Q: The target is a DUF2170 family protein from Pseudomonadota: MQSLLDQLRGLDALAGAAMGGLPVQLQPIPGSTPVVQVSIEGRDELPIFITSSDMQIICICYLWTEDEVKPERRTELLESLLDLNPSVPLSSFGRVDGRYVLTGALGRNARVEDVAREVAVLSDNAIDALDALSEFLN

The starting binder is an antibody Fv, numbered sequentially along each chain: VH: QVQLVQSGAEVKKPGASVKVSCKAFGYRSRFRIIHWVRQAPGQGLEWVGWILPTFGFTNYAQKFQGRVTMTRDTSISTAYMELSRLRSDDTAVYYCARLRGSINALDIWGQGTMVTVSS VL: DIQMTQSPSSVSASVGDRVTIACRASESISNPLNWYQQRPGKAPQLLIYAASRLQSGVPSRFSGSGSGTDFTLTINSLQPEDFATYYCQQSYDTSFTFGGGTKLEIK

In silico complex, binder last:
């Protein structure tokens, strides 16, 4: 945990600046795997989670769950996500344990400035995804 | 309207357990941390802990370690706090409250649940 | 753990008075100190966040200030609905800590 927090020092200010000055706060989540929640003003329902592994820093935003997808539109949604992935900047759609996500990965030793850019873009992409894909949700 | 609605009052004997529910209405995200705060009659606010409902991550005040368990059922937007091995000094109103993470403050509070522990 | 000490524990005042309530942290903290108002028989409500920022809907007669270890809540020109108990709380740690409260009573 402390190693990740040291690496992310100043992330709140940098990510906020990259989003036009939105207030940003970090919440460390205790546990065996280091996780940091990033909370953004006006976007408290779309927090970003940052974790690390041996190889990378991973930024994750959870969008919706399988329960929230219209069953009759699911195949069309999945094809749309695959078609969008090549053109979504710095983020990719995926699923983790029945939850649809946008993720971005950075090298394990990424600079906090690069993490801030990733967070800002991922947050904007999440907003855009909910807006563009809401027709597929219950 | 955004609100947190808690289960009704409970009367328990020493040594029993109590489980209080907190159901969320009016907001989409399941990623909002829920805090639990108690208040004994005539006393101040005492932090018990928090849960992040989506993943079940928890953080408990040291005083309650080993006696409190916070859980959730995301399918019904409900968080739970269970307190075991009750004592008379656990008599209190128990509140749930939602964290507004961007300001690190508790912006929406439940109505409170009175738990009375008497022999 | 950070301990929060409020003073006074109670204060008697009249409608129209100016009241100041103090909150002291046992260690220096940065500006995510919050204030809550609790009217009798009701749940607490967020009043001030980040030491000095008013929550939406809070009247301008309320103000907060301070940094480090010393924080104050000021109520200018008390109204009847302001007779309540006020709590400070620190919020930048993984743990939350409340002050002991200050009860504001009618003189």
């Amino acid at each position: 945990m402390q190693s990740l927090l040291d690496q992310l020092r100043g992330l709140d200010a940098l990510a906020g600046a990259a989003m036009g000055g939105l207030p940003v706060q970090l919440q460390p989540i205790p546990g065996s795997t280091p996780v940091v929640q990033v909370s953004i003003e006006g976007r408290d329902e779309l927090p970003i989670f940052i974790t690390s592994s041996d190889m990378q820093i991973i930024c994750i935003c959870y969008l919706w769950t399988e329960d929230e997808v219209k069953p009759e539109r699911r195949t069309e949604l999945l094809e749309s996500l695959l078609d969008l992935n090549p053109s979504v900047p710095l983020s990719s759609f995926g699923r983790v344990d029945g939850r649809y996500v946008l993720t971005g990965a950075l090298g394990r030793n990424a600079r906090v400035e690069d993490v801030a850019r990733e967070v800002a873009v991922l947050s904007d992409n999440a907003i855009d995804a909910l807006d563009a894909l809401s027709e597929f949700l219950n | 309207q955004v609100q947190l609605v808690q289960s009704g009052a409970e009367v328990k004997k020493p040594g029993a357990s109590v489980k209080v529910s907190c159901k969320a209405f009016g907001y989409r995200s399941r990623f909002r941390i829920i805090h639990w705060v108690r208040q004994a009659p005539g006393q101040g606010l005492e932090w018990v802990g928090w849960i992040l409902p989506t993943f079940g991550f928890t953080n408990y005040a040291q005083k309650f370690q080993g006696r409190v368990t916070m859980t959730r059922d995301t399918s019904i937007s409900t968080a739970y706090m269970e307190l075991s091995r009750l004592r008379s000094d656990d008599t209190a109103v128990y509140y749930c409250a939602r964290l507004r993470g961007s300001i690190n403050a508790l912006d929406i509070w439940g109505q409170g649940t009175m738990v009375t522990v008497s022999s | 753990d950070i301990q929060m000490t409020q003073s006074p524990s109670s204060v008697s005042a009249s409608v129209g008075d100016r009241v100041t309530i103090a909150c002291r942290a046992s260690e220096s903290i940065s500006n995510p100190l919050n204030w809550y108002q609790q009217r009798p028989g009701k749940a607490p409500q967020l009043l001030i966040y980040a030491a000095s920022r008013l929550q939406s809907g809070v009247p301008s007669r309320f103000s907060g200030s301070g940094s480090g270890t010393d924080f104050t809540l000021t109520i200018n020109s008390l109204q009847p609905e302001d007779f309540a108990t006020y709590y400070c709380q620190q919020s930048y740690d993984t743990s939350f800590t409340f002050g002991g409260g200050t009860k504001l009573e009618i003189k």

A: All the structures and binding outcomes here are computed predictions, not measurements.

Q: If the first step is heavy Phe31Val, what would you anticipate for binding?

A: A predicted decline. In CDR-H1, heavy Phe31 rests against target Pro47, Phe49 and Tyr62. The variant cannot be placed reliably, but valine is plausibly too short to cover that patch. The starting design remains the incumbent, the best so far, on which the next mutation is made.

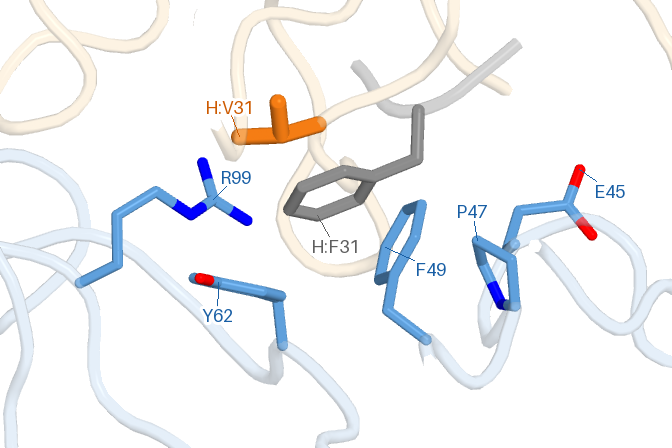
Heavy Phe31Val, with the old side chain in gray, the new one in orange, and target residues including Pro47, Phe49 and Tyr62 in blue. In every panel, a dashed line is a polar contact in that particular model; only those that persist from model to model count as bonds in the text.

Q: What's the binding outcome of heavy Arg28Asn?

A: A predicted reduction, so it is dropped. This CDR-H1 arginine only grazes target Glu68, Leu130 and Leu137, and the variant's binding position is uncertain. Such faint contacts do not explain the loss.

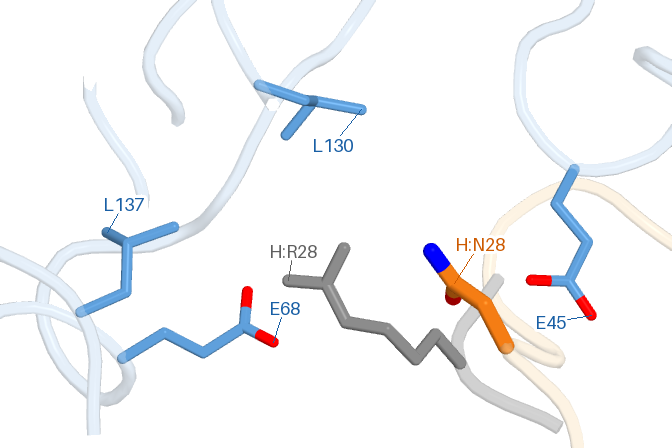
Heavy Arg28Asn, laid onto the earlier design's pose, with target Glu45, Glu68, Leu130 and Leu137.

Q: Is the heavy Ser29Arg variant a stronger binder than the incumbent, or a weaker one?

A: A much weaker one, by prediction. Heavy Ser29, also in CDR-H1, lies against target Glu45 and hydrogen-bonds to its backbone. No dependable structure emerges with arginine, which may be too bulky for that close approach. Serine stays.

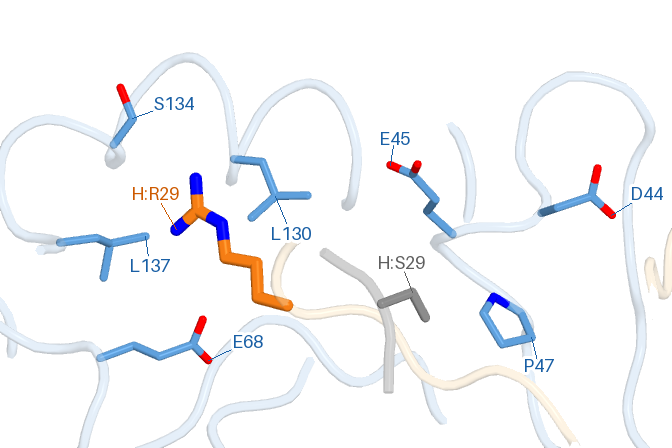
Heavy Ser29Arg with target residues including Asp44, Glu45 and Pro47.

Q: What would you expect from heavy Arg100Asn?

A: A decline in modelled binding, so arginine is kept. From CDR-H3 it brushes target Glu41 and Asp44. Its positive charge may suit that acidic loop, though the variant gives no trustworthy arrangement to check this against.

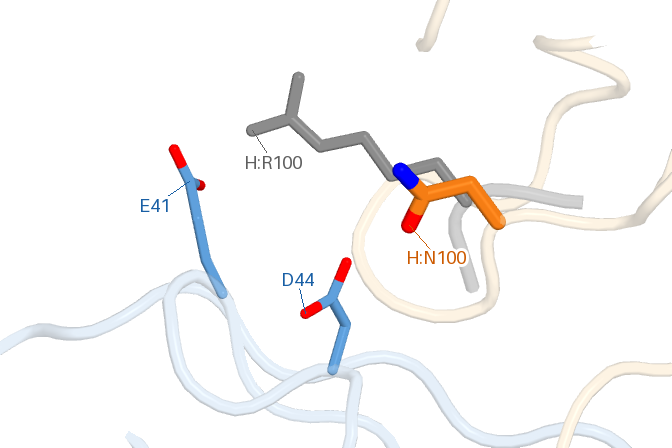
Heavy Arg100Asn with target Glu41 and Asp44.

Q: What does heavy Gly101Gln do to binding?

A: It causes a large predicted reduction. The backbone of heavy Gly101, in CDR-H3, hydrogen-bonds to target Gln27 and Asp44. How the variant would sit is unclear, but a side chain could crowd the site or distort the loop that makes those bonds. The incumbent stands.

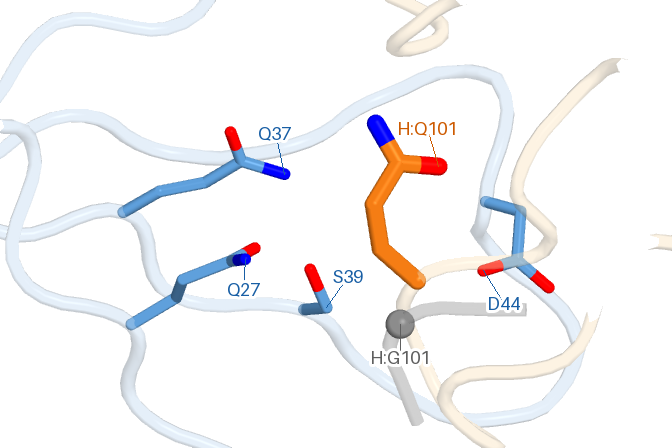
Heavy Gly101Gln with target Gln27, Gln37, Ser39 and Asp44.

Q: Which better describes heavy Phe55Tyr, stronger than the incumbent or weaker?

A: Far weaker in the prediction, and it is set aside. Heavy Phe55, in CDR-H2, nestles against target Phe49 and Tyr62. Tyrosine adds only a hydroxyl, but burying one without room or a bonding partner is costly. That explanation is an inference, since the variant has no reliable placement.

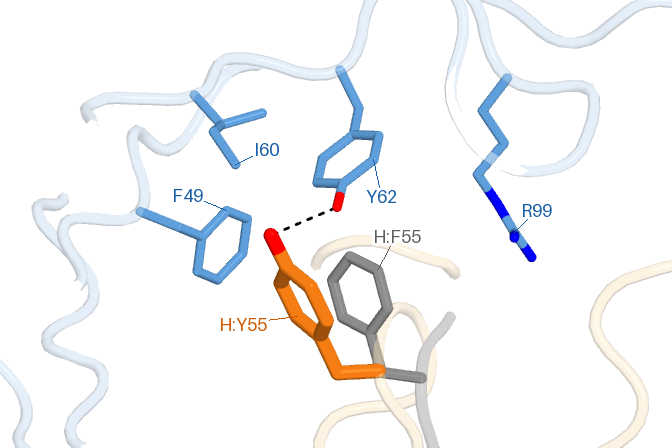
Heavy Phe55Tyr with target Phe49, Ile60, Tyr62 and Arg99.

Q: If the mutation is heavy Arg32Tyr, what outcome would you anticipate?

A: A large predicted improvement, making this the new incumbent. The CDR-H1 arginine leans on target Asp44, whereas tyrosine lies against both Asp44 and Glu45. Heavy Asn104 also gains packing with target Gln25. Although a positive charge looks natural beside these acids, a broad ring appears to fit the loop better.

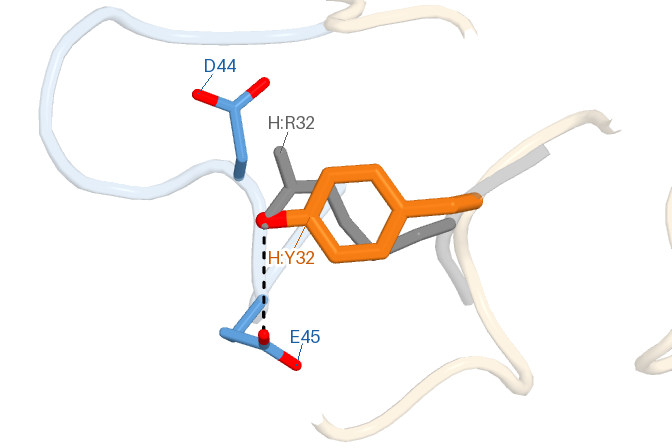
Heavy Arg32Tyr with target Asp44 and Glu45.

Q: What's the outcome for binding of light Pro32Gln?

A: A computed improvement, and it is carried forward. Proline and glutamine alike only skim target Gln25 from CDR-L1, so the local contacts do not account for it. Elsewhere, the backbone of heavy Arg28 gains a hydrogen bond to target Glu45, and heavy Phe31 now meets that glutamate too. A subtle repositioning may be responsible, even though it brings heavy Arg72 near the like-charged target Arg99.

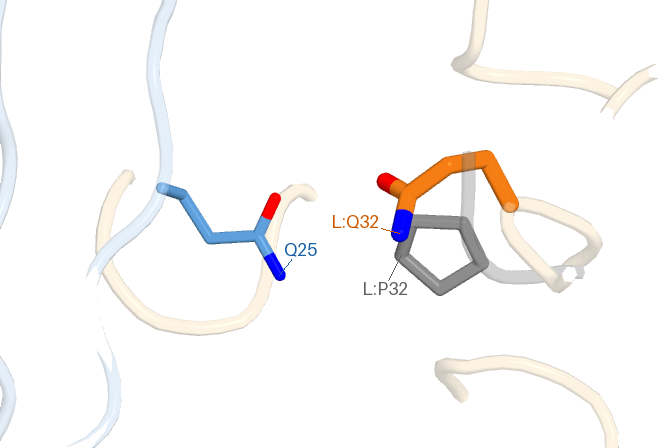
Light Pro32Gln with target Gln25.

Q: Does heavy Tyr32Arg give a stronger binder than the incumbent, or a weaker one?

A: A weaker one, as modelled, so tyrosine stays. The restored arginine keeps the packing against target Asp44 and Glu45, and adds a hydrogen bond to the former's backbone and a salt bridge to the latter. However, heavy Phe31 loses its packing with target Glu45, and heavy Asn104 loses both its packing with target Gln25 and its hydrogen bond to target Gln27. Those losses seem to outweigh the local gains.

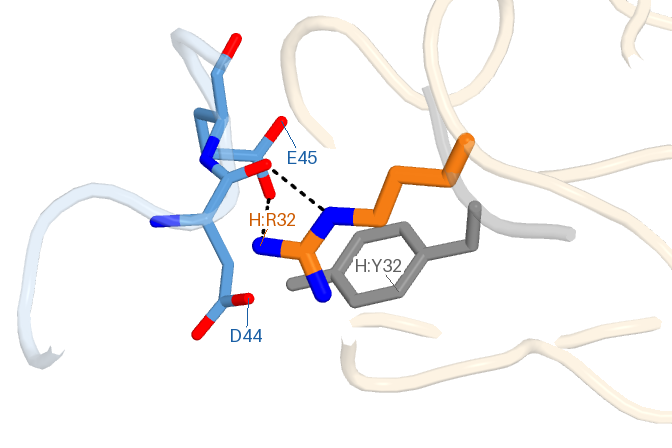
Heavy Tyr32Arg with target Asp44 and Glu45.

Q: What would you anticipate from heavy Phe55Tyr and heavy Ser102Asp together?

A: A steep predicted decline, and neither is kept. In the incumbent, heavy Phe55 meets target Phe49 and Tyr62. Heavy Ser102, in CDR-H3, sits against target Ile40 and Glu41 and hydrogen-bonds to target Asp44 through both backbone and side chain. The variant has no convincing bound structure. Aspartate could be repelled by those acids, but heavy Phe55Tyr already fares badly alone, so the aspartate's share is unknown.

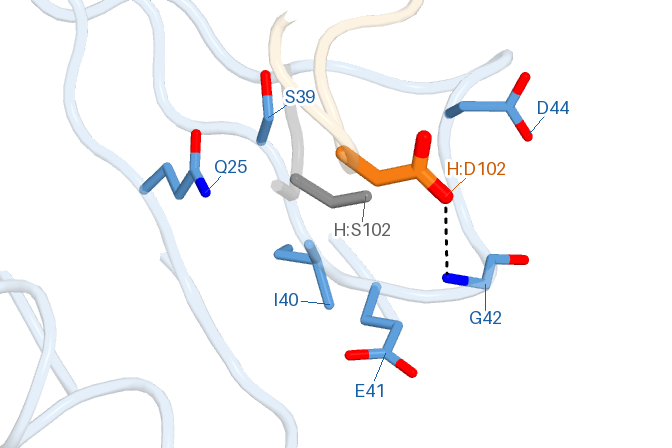
Heavy Ser102Asp with target residues including Ile40, Glu41 and Asp44.

Q: How does binding respond to heavy Phe57Ser?

A: With a predicted improvement, and this becomes the incumbent. The CDR-H2 phenylalanine presses on target Ile29, while serine scarcely reaches Ile29 or Pro30. Heavy Leu52 now takes up contact with target Ile29, and heavy Phe31 and Thr54 gain packing with target Phe49, although light Thr94 loses its packing with target Pro30. Removing the ring may let its neighbours settle closer.

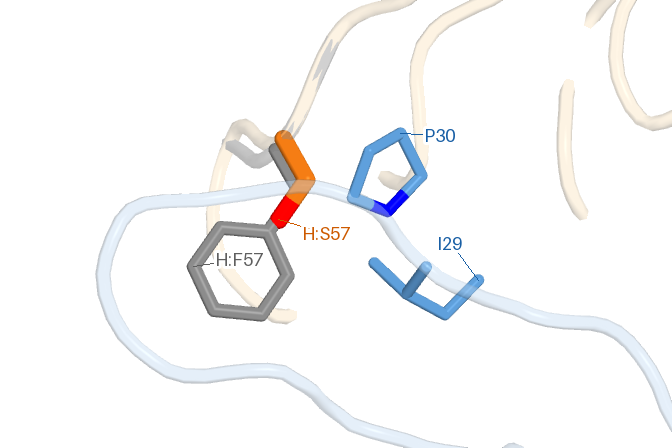
Heavy Phe57Ser with target Ile29 and Pro30.

Q: Is heavy Leu99Glu stronger or weaker than that incumbent?

A: It is predicted to be much weaker, so leucine remains. Heavy Leu99, in CDR-H3, rests on target Gln27, which glutamate hardly contacts. Heavy Gly101 and Asn104 both lose their hydrogen bonds to that glutamine. New bonds from heavy Ser57 to the backbone of target Pro30, and from heavy Asn104 to target Gln25, apparently fail to compensate.

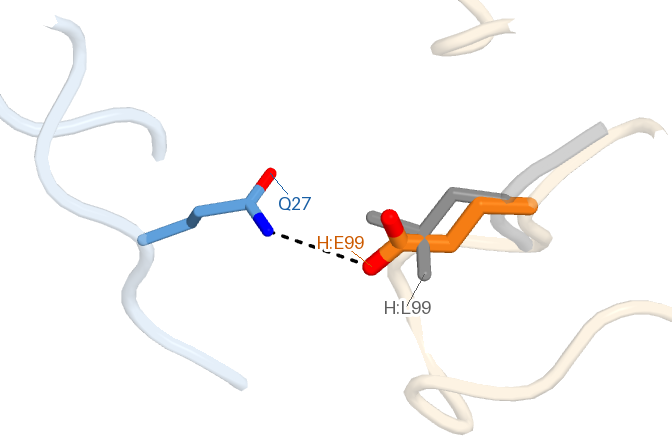
Heavy Leu99Glu with target Gln27.

Q: What would you expect if the step is light Thr94Trp?

A: A large decline in computed binding, which leaves the incumbent unchanged. Either side chain contacts target Pro28 from CDR-L3, but with tryptophan, heavy Asn104 loses its hydrogen bond to target Gln27. The bigger ring may nudge the interface out of alignment.

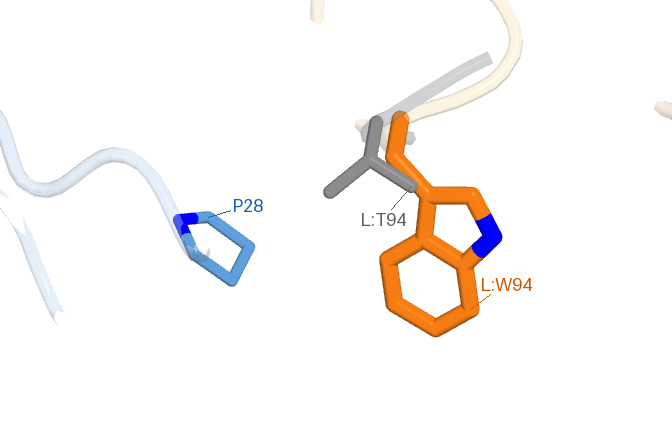
Light Thr94Trp with target Pro28.

Q: What's the binding outcome of heavy Arg30Asp combined with heavy Phe31Val?

A: A predicted improvement, and both are kept. Heavy Arg30, in CDR-H1, forms a salt bridge with target Glu68 but sits near the positive target Arg99. Aspartate instead pairs with that arginine. Heavy Val31 touches target Glu45 and Pro47 without the phenylalanine's reach to Phe49 and Tyr62, while heavy Thr54 gains packing with target Tyr62.

Turning repulsion into attraction is a plausible benefit, yet neither mutation can take the credit. The aspartate is never tried alone, and the valine's unfavorable result on its own comes from a different background.

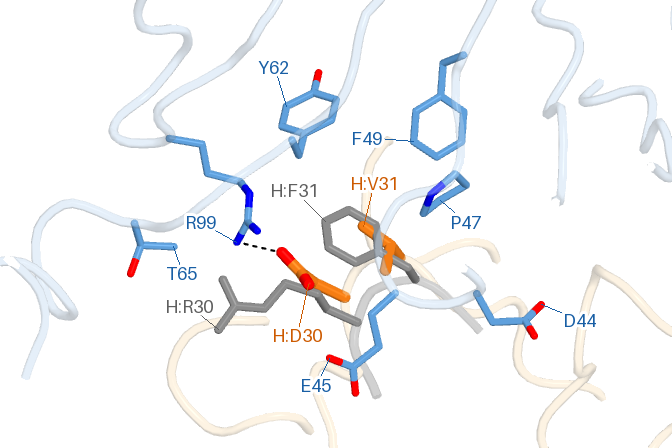
Heavy Arg30Asp and Phe31Val with target residues including Glu45, Pro47, Phe49, Tyr62 and Arg99.

Q: Which design comes out best overall?

A: The one carrying heavy Arg30Asp, Phe31Val, Arg32Tyr and Phe57Ser, plus light Pro32Gln. It is predicted to bind far better than the start, and its interface is modelled with confidence.

Its sequence is: VH: QVQLVQSGAEVKKPGASVKVSCKAFGYRSDVYIIHWVRQAPGQGLEWVGWILPTFGSTNYAQKFQGRVTMTRDTSISTAYMELSRLRSDDTAVYYCARLRGSINALDIWGQGTMVTVSS VL: DIQMTQSPSSVSASVGDRVTIACRASESISNQLNWYQQRPGKAPQLLIYAASRLQSGVPSRFSGSGSGTDFTLTINSLQPEDFATYYCQQSYDTSFTFGGGTKLEIK

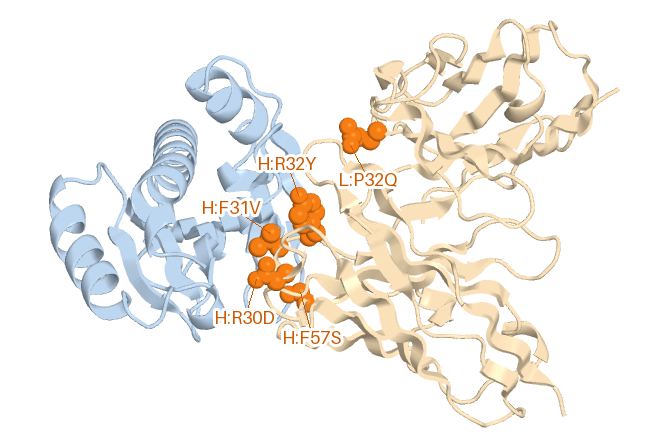
The whole final complex, with the target in pale blue, the binder in pale orange, and side chains that differ from the start as orange spheres.

Q: So what does this target want from a binder?

A: Along the target's acidic loop at Asp44 and Glu45, the predictions favor tyrosine over arginine at heavy 32, arginine at heavy 100, and small residues that can approach closely to hydrogen-bond, as heavy Gly101 and Ser102 do. They also favor keeping heavy Arg28 and Ser29. Heavy Asp30, opposite target Arg99, is favored in combination with heavy Val31.

Around target Gln27, they favor nonpolar packing from heavy Leu99 and hydrogen bonds from heavy Gly101 and Asn104. Variants seen to lose that asparagine's bond all fare worse. Target Phe49 and Tyr62 are covered by heavy Thr54 and the plain aromatic ring of heavy Phe55, while heavy Trp50 and Leu52 cover target Ile29, with a small serine preferred at heavy 57. Glutamine is preferred at light 32, for no clear local reason.

The predictions argue against bulk at heavy 29, heavy 101 or light 94, a hydroxyl on the ring at heavy 55, and a negative charge at heavy 99.